Researcher: The target is a two-component transcriptional regulator of the LuxR family, from Sediminispirochaeta.

Target sequence: MIELVIADDQVLFVDTLKSVIEHRAKDIHITGVAYDGKTALRIIEQTNPDVALLDVKMPYINGLELSQKLYMIRPGVKVIILTTFPDDEFVEQALQHGAAGYLLKNMLSDDLINSIRMVHSGNILISEKVGSVLQQRDHNDCTREKNESFTKTRQELLRQLSRREREVYGLMLQGYSNDEIAEMLFIATQTVKNHIRSIYSKSGFHNRSDIIHLDDS

Starting binder: GIDQLMLVNVVTLILENADDDKATKLAKKLFKTFIKMSKSDDAKDKAKYADKISKIIKKLLKKFGKGSAKDKKANKEILKILKKLLKAL

Predicted complex (target, then binder):
């Protein structure tokens, strides 16, 4: 018997998913539902489920923040993050915090039910599009955040950048020169300069200092 | 048939992202019609509701084909799901 908590601010989605699971999956017992992250945390602490299905966007505590808290205080709870869009900038943070799944909301009911079973059995599940993003970024994601306002500004820029531009941007924040970035990424220095030009264009800044201080403004 | 979770997902996406009342009204009608179909025991009534659902989905496809959602990502996803639902009918 798999004990499951569902948390998503879309009441209709949660109630439908609960009904579908109760009718189709006798091996899954829903121990609680929540429509915001604060209530979800309380229910998960009280019920200690095997699996928690968390939407990315929820009031008070979002799914990423909740996943991070659970990793620290309830490491036995396996977290699946559900998202509408495969290129959500939060995907890399979710896996850094030990999420066992990062899946799309548009999947078929039976596929979602099977994903819950596979995560409960110890598998880590990542949709194909999400997996592609993670493979490309795992060498460059070491920036520490100082505050939420700073994080939101950087995240807004990251959404506009291509995969390669994100790699270059990350190394710029670490203070590497264009030549060092070129060596680290195994590309020509002119290619790095072209990526940096694109980053400036997308950010609206005209120099490296402005982009680096984006987090301090 | 139509996957219930997928239908609800597109309905919630439209309710969150549509820029006019007409798309919102069609999404609510889609949901209500699907519920009537799921509760029906009569094959003729189910076929009647399935036809109505098909017509509603086609109207929604036309509206979102013109870009009726607040942002391009939401619009693309709505179209994708609506096409999948129509094929399942």
């Amino acid at each position: 018997m798999i004990e499951l908590v569902i948390a998503d601010d879309q009441v209709l989605f949660v109630d439908t998913l609960k009904s579908v699971i109760e009718h189709r999956a006798k091996d899954i017992h829903i121990t609680g539902v929540a429509y915001d992250g604060k209530t979800a945390l309380r229910i998960i602490e009280q019920t200690n489920p095997d699996v928690a299905l968390l939407d990315v966007k929820m009031p008070y505590i979002n799914g990423l923040e909740l996943s991070q808290k659970l990793y620290m205080i309830r490491p036995g709870v396996k977290v699946i993050i559900l998202t509408t869009f495969p290129d959500d900038e939060f995907v890399e943070q979710a896996l850094q915090h030990g999420a066992a799944g990062y899946l799309l909301k548009n999947m078929l009911s039976d596929d979602l039910i099977n994903s819950i079973r596979m995560v409960h059995s110890g598998n880590i599940l990542i949709s194909e599009k999400v997996g592609s993003v993670l493979q490309q970024r795992d060498h460059n994601d070491c920036t520490r955040e100082k505050n939420e306002s700073f994080t939101k500004t950087r995240q807004e820029l990251l959404r506009q950048l291509s995969r390669r531009e994100r790699e270059v941007y990350g190394l710029m924040l670490q203070g590497y020169s264009n030549d060092e970035i070129a060596e680290m990424l195994f590309i020509a220095t002119q290619t790095v300069k072209n990526h940096i030009r694109s980053i400036y264009s997308k950010s609206g800044f005209h120099n490296r200092s402005d982009i680096i201080h984006l987090d301090d403004s | 048939g139509i996957d219930q979770l997928m239908l609800v997902n597109v309905v919630t996406l439209i309710l969150e992202n549509a820029d006019d009342d007409k798309a919102t009204k069609l999404a609510k009608k889609l949901f209500k019609t699907f519920i009537k179909m799921s509760k029906s025991d009569d094959a003729k009534d189910k076929a009647k509701y399935a036809d109505k659902i098909s017509k509603i989905i086609k109207k929604l496809l036309k509206k979102f084909g013109k870009g009726s959602a607040k942002d391009k990502k939401a619009n693309k996803e709505i179209l994708k799901i609506l096409k999948k639902l129509l094929k399942a009918l």

Modeller: Every structure and binding outcome here comes from computation, not measurement.

Researcher: In binder helix 1, L5 rests against target F13, T16, L17 and S109, and V8 against target L12 and T16. What is the expected outcome of L5F with V8L?

Modeller: Probably diminished binding, so the starting design remains the incumbent. The mutant has no reliable predicted placement. Both replacements are hydrophobic but larger, and may overfill this patch.

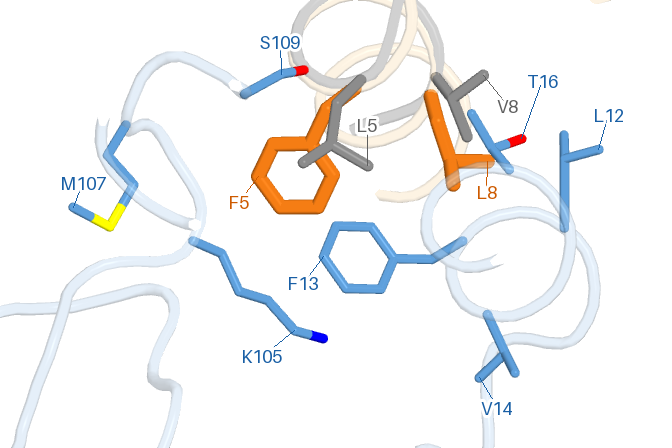
L5F and V8L overlaid on the incumbent's pose near target L12, F13 and T16, with old side chains gray, new ones orange and target residues blue. These views use one predicted model apiece and draw its polar contacts as dashes; the description keeps to bonds found in a majority of the models.

Researcher: Binder V11 grazes target L12, while E77, in binder helix 4, meets target F85 and hydrogen-bonds to N106. Does V11I with E77D damage the interface?

Modeller: Yes, binding likely suffers. No trustworthy complex emerges. The shorter aspartate may fall short of F85, though the bulkier isoleucine could also be responsible.

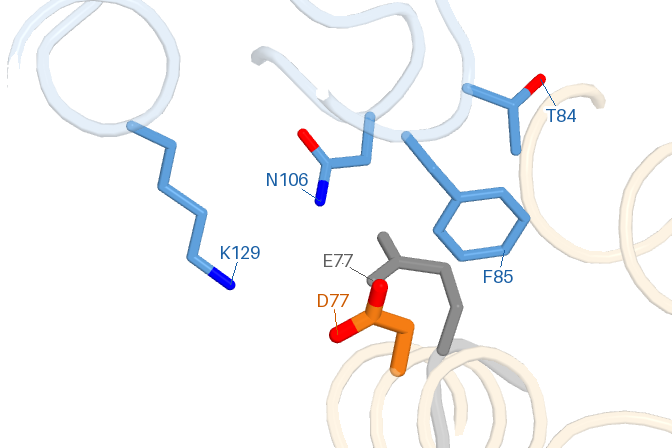
E77D beside target F85 and N106.

Researcher: Binder Q4 touches target T16, next to L5's hydrophobic patch. Would Q4E with L5R bind better or worse than the incumbent?

Modeller: Worse, by prediction, and its position on the target is uncertain. Burying arginine's charge near target F13 is a plausible cost, but Q4E may contribute.

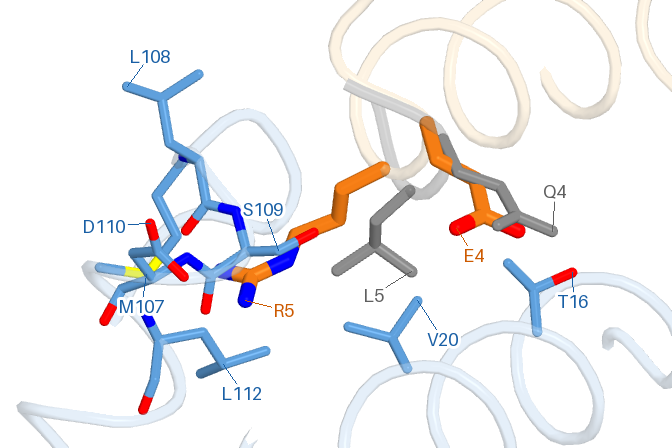
Q4E and L5R overlaid on the incumbent's pose near target T16, V20 and S109.

Researcher: Binder loop residue D3 lies against target L108 and S109, hydrogen-bonding to the serine's backbone and side chain. Binder I81 contacts target N106. Does D3E with I81T bind more tightly or more loosely?

Modeller: More loosely, the model suggests, with no dependable pose. A longer acid could misalign the S109 bonds, and threonine offers less nonpolar surface than isoleucine.

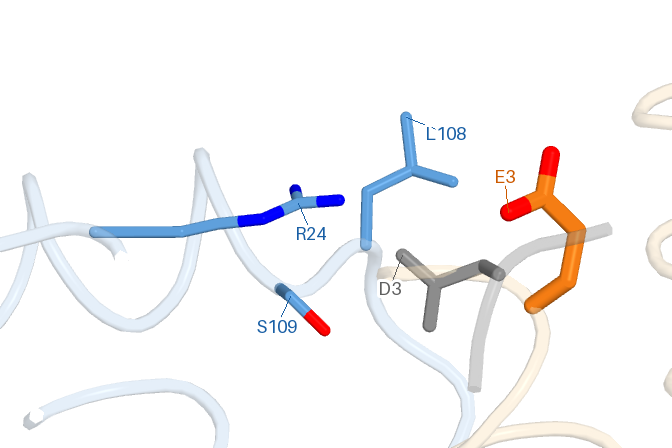
D3E beside target L108 and S109.

Researcher: E16, in binder helix 1, touches and hydrogen-bonds to target Q10. What is expected of E16Q alone?

Modeller: Probably weaker binding. The model cannot place this mutant with confidence. Glutamine can still form hydrogen bonds, so the contacts do not explain the loss.

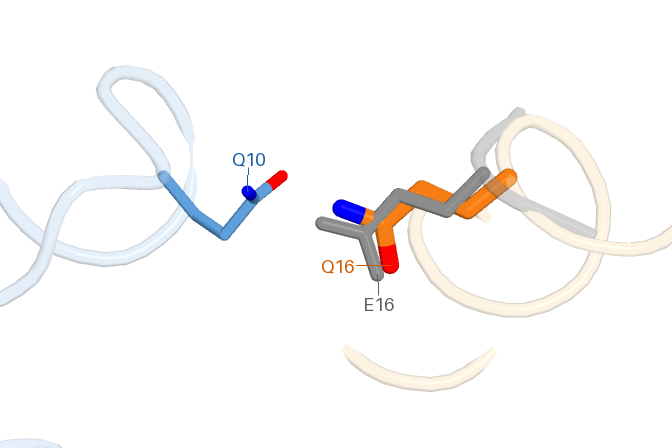
E16Q beside target Q10.

Researcher: K73, in binder helix 4, leans on target F85 and forms a salt bridge with D87. Does K73E, together with D3E at the target S109 contact, harm the interface?

Modeller: Yes, binding likely weakens, and the starting design stays. No convincing arrangement is found. Glutamate may repel D87, but D3E is an equally plausible cause.

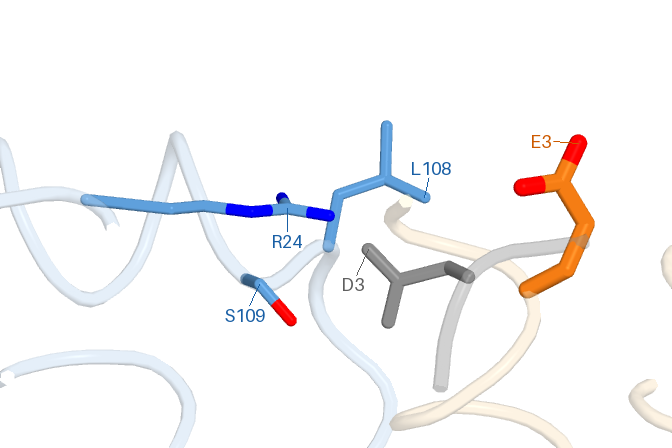
D3E overlaid on the incumbent's pose near target L108 and S109.

Researcher: N9, in binder helix 1, sits against target K105 and hydrogen-bonds to its backbone. Would N9R bind better or worse?

Modeller: Worse than the incumbent, in the prediction. Its contacts are unresolved, but arginine is probably too long for that backbone bond and brings positive charge toward a lysine.

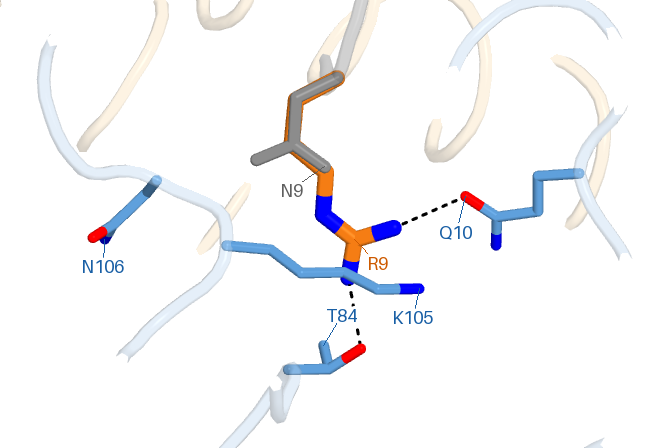
N9R near target T84, K105 and N106.

Researcher: Binder Q4 touches target T16, and binder M6 touches target L108. Does Q4P with M6Q tighten or loosen binding?

Modeller: It is predicted to tighten it, and this mutant becomes the incumbent. P4 meets target V20, while Q6 keeps the L108 contact and hydrogen-bonds to the backbone of target N106. Binder L5 gains a backbone hydrogen bond to target S109 and contact with L112. Proline may steady the start of helix 1 while glutamine secures the target loop; their contributions cannot be separated.

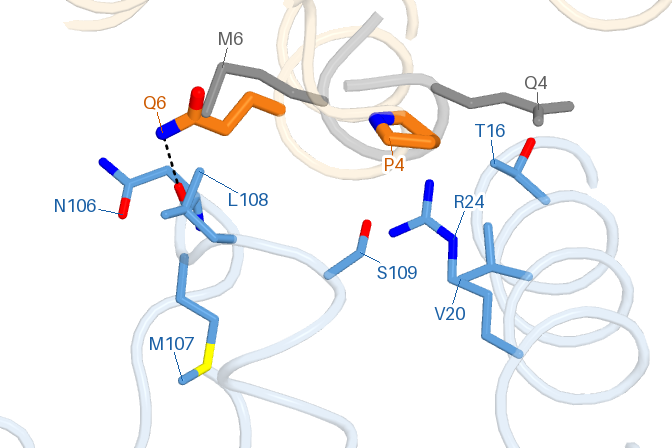
Q4P and M6Q near target V20, N106 and L108.

Researcher: Binder E16 still hydrogen-bonds to target Q10, and binder K73 still engages target F85 and D87. What should we expect from E16K with K73R?

Modeller: Probably improved binding, and both mutations carry forward. K16 only brushes Q10, R73 keeps F85 without the salt bridge, and binder T12 loses contact with target L12. These losses do not explain the gain, though they suggest the Q10 hydrogen bond is dispensable.

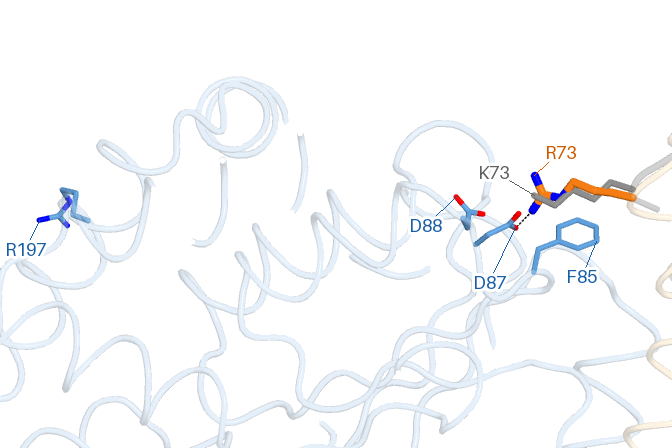
K73R near target F85 and D87.

Researcher: Binder Q6 bonds to target N106's backbone and touches L108, while binder R73 rests on target F85. Does Q6L with R73G damage the interface?

Modeller: Yes, binding likely suffers greatly. L6 touches N106 and L108 but cannot supply the side-chain hydrogen bond, and G73 hardly reaches F85. Either loss could matter, and glycine may also destabilize helix 4.

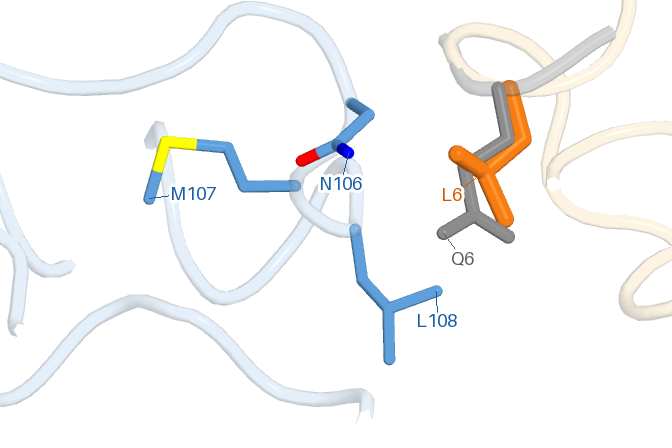
Q6L beside target N106, M107 and L108.

Researcher: In the incumbent, binder N9 simply rests against target K105. Would N9D bind better or worse?

Modeller: Far worse, according to the model. D9 touches target K105 and N106, so contact persists. Aspartate, however, cannot donate a side-chain hydrogen bond, and its charge may be poorly tolerated near the loop's backbone carbonyls, even with a lysine nearby.

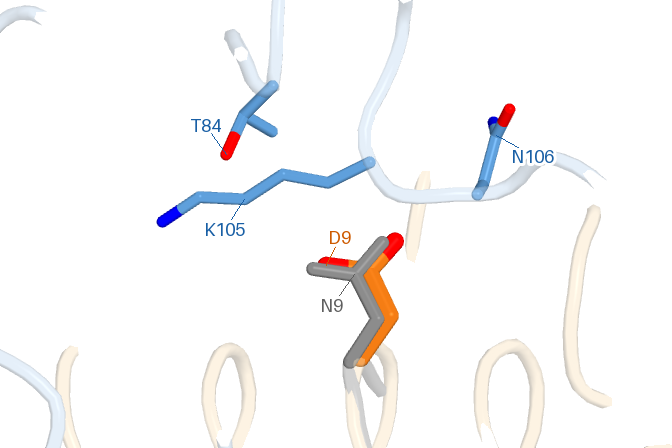
N9D beside target K105 and N106.

Researcher: At that same contact with target K105, does N9T bind more tightly or more loosely than the incumbent?

Modeller: More tightly, as modelled, so T9 is kept. It hydrogen-bonds to K105's backbone and touches both K105 and N106. Binder L5 trades target L17 for M107, and binder Q6 leaves target L108. A compact, neutral hydrogen-bond donor seems to suit this site, consistent with both arginine and aspartate faring poorly.

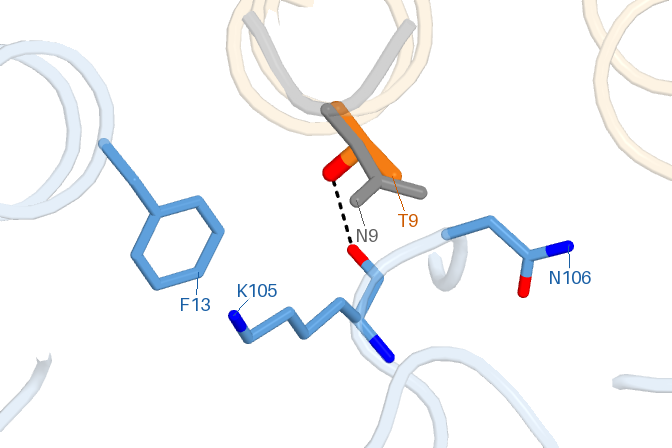
N9T near target F13, K105 and N106.

Researcher: Binder L5 now nestles among target F13, M107, S109 and L112, with a backbone hydrogen bond to S109. F31, in binder helix 2, touches target L12. What is the expected outcome of L5E with F31Y?

Modeller: Probably much weaker binding. No credible bound structure emerges. Placing a carboxylate in a largely hydrophobic pocket is the likelier cause, although this pair alone cannot establish that.

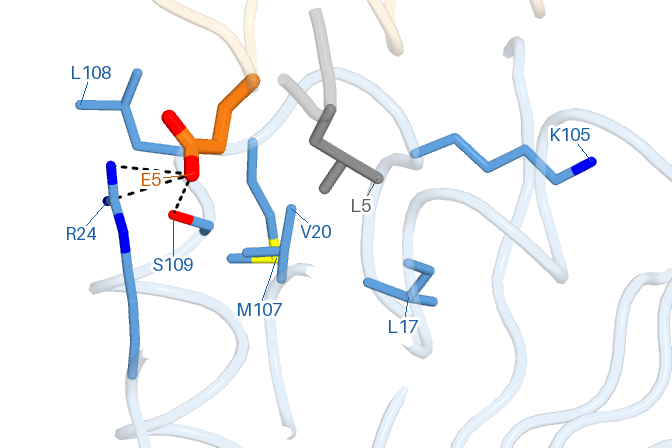
L5E near target L17, M107 and S109.

Researcher: Binder K80 lies near target K129, a like charge. Does K80M, with F31Y at the target L12 contact, hurt the interface?

Modeller: No, binding likely holds about level, and the incumbent stays. Y31 keeps L12 and hydrogen-bonds to target T16, while M80 skims target N106 and K129. The added bond and removed repulsion bring no evident net benefit. Tyrosine's tolerance here points further toward L5E as the previous mutant's problem.

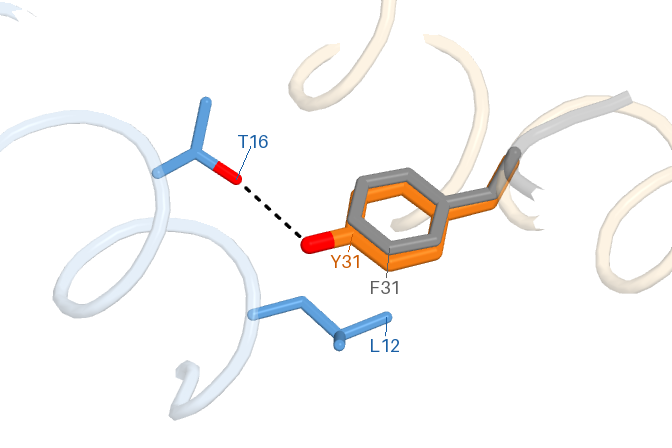
F31Y beside target L12 and T16.

Researcher: With binder L5 in the pocket by target F13, and binder F31 against target L12, would L5M with F31M bind better or worse?

Modeller: Worse, the prediction says. M5 keeps target F13, S109 and the backbone bond, but exchanges M107 and L112 for T16 and L17. M31 still meets L12, and binder Q6 regains target L108. Flexible methionines may fit less snugly than leucine or phenylalanine; either substitution could be responsible.

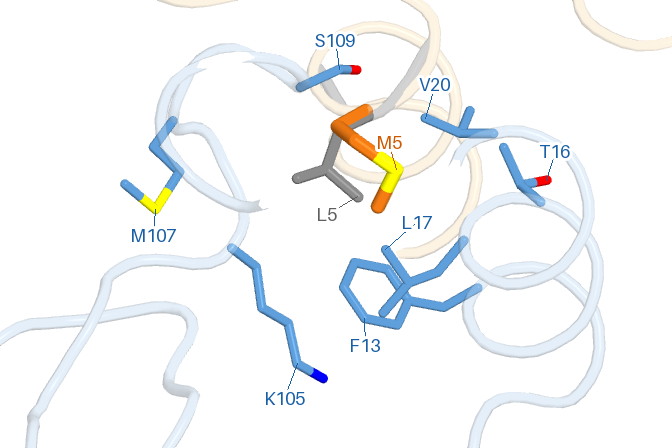
L5M among target F13, T16, L17 and S109.

Researcher: In the incumbent's model, binder T12 is back against target L12, and binder E77 touches target F85 and hydrogen-bonds to N106. Does T12V with E77M bind more tightly or more loosely?

Modeller: More tightly, by prediction, and both are kept. V12 contacts target Q10, while M77 stays on F85 without the N106 bond. A salt bridge from binder R73 to target D87, which has reappeared in the incumbent's model, is lost too. Methionine may suit the aromatic ring better than either acid does, but valine could share the credit.

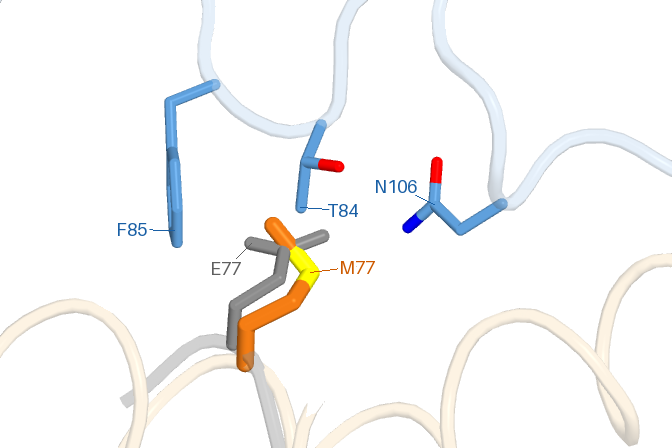
E77M near target T84, F85 and N106.

Researcher: Which design is best overall?

Modeller: The one carrying Q4P, M6Q, N9T, T12V, E16K, K73R and E77M. It is predicted to bind far better than the start, with a confidently modelled interface.

Final binder: GIDPLQLVTVVVLILKNADDDKATKLAKKLFKTFIKMSKSDDAKDKAKYADKISKIIKKLLKKFGKGSAKDKRANKMILKILKKLLKAL

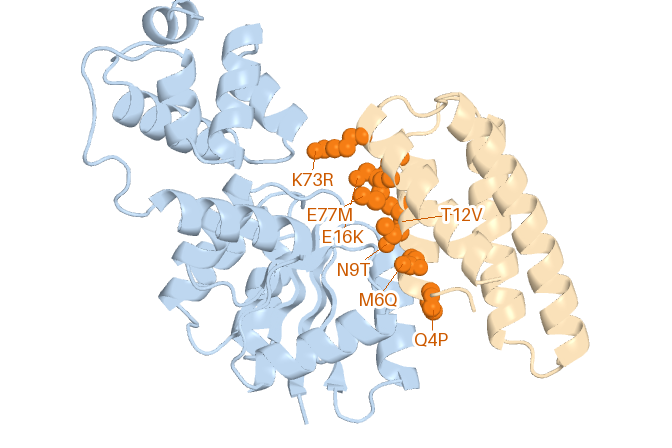
The whole final complex, with the target pale blue, the binder pale orange and side chains that differ from the start as orange spheres.

Researcher: What does this target want from a binder?

Modeller: The predictions favor closely fitting hydrophobic side chains around target L12 and F13: leucine at binder position 5, valine at 8 and an aromatic ring at 31. Proline at 4 extends that contact to target V20 and R24, and valine at 12 meets target Q10.

Along target K105 to S109, they favor polar side chains that reach the backbone: aspartate at binder position 3, glutamine at 6 and threonine at 9. Only threonine's benefit is isolated by a single mutation; the other preferences rest on paired changes. Around target F85, they favor the long nonpolar portions of binder L13, R73 and M77, with binder I81 against target N106. The salt bridge to target D87 and the hydrogen bond to Q10 appear optional.

They argue most directly against arginine or aspartate at binder position 9. Paired mutants also caution against charge or extra bulk at 5, a longer acid at 3, leucine at 6, and glycine or glutamate at 73.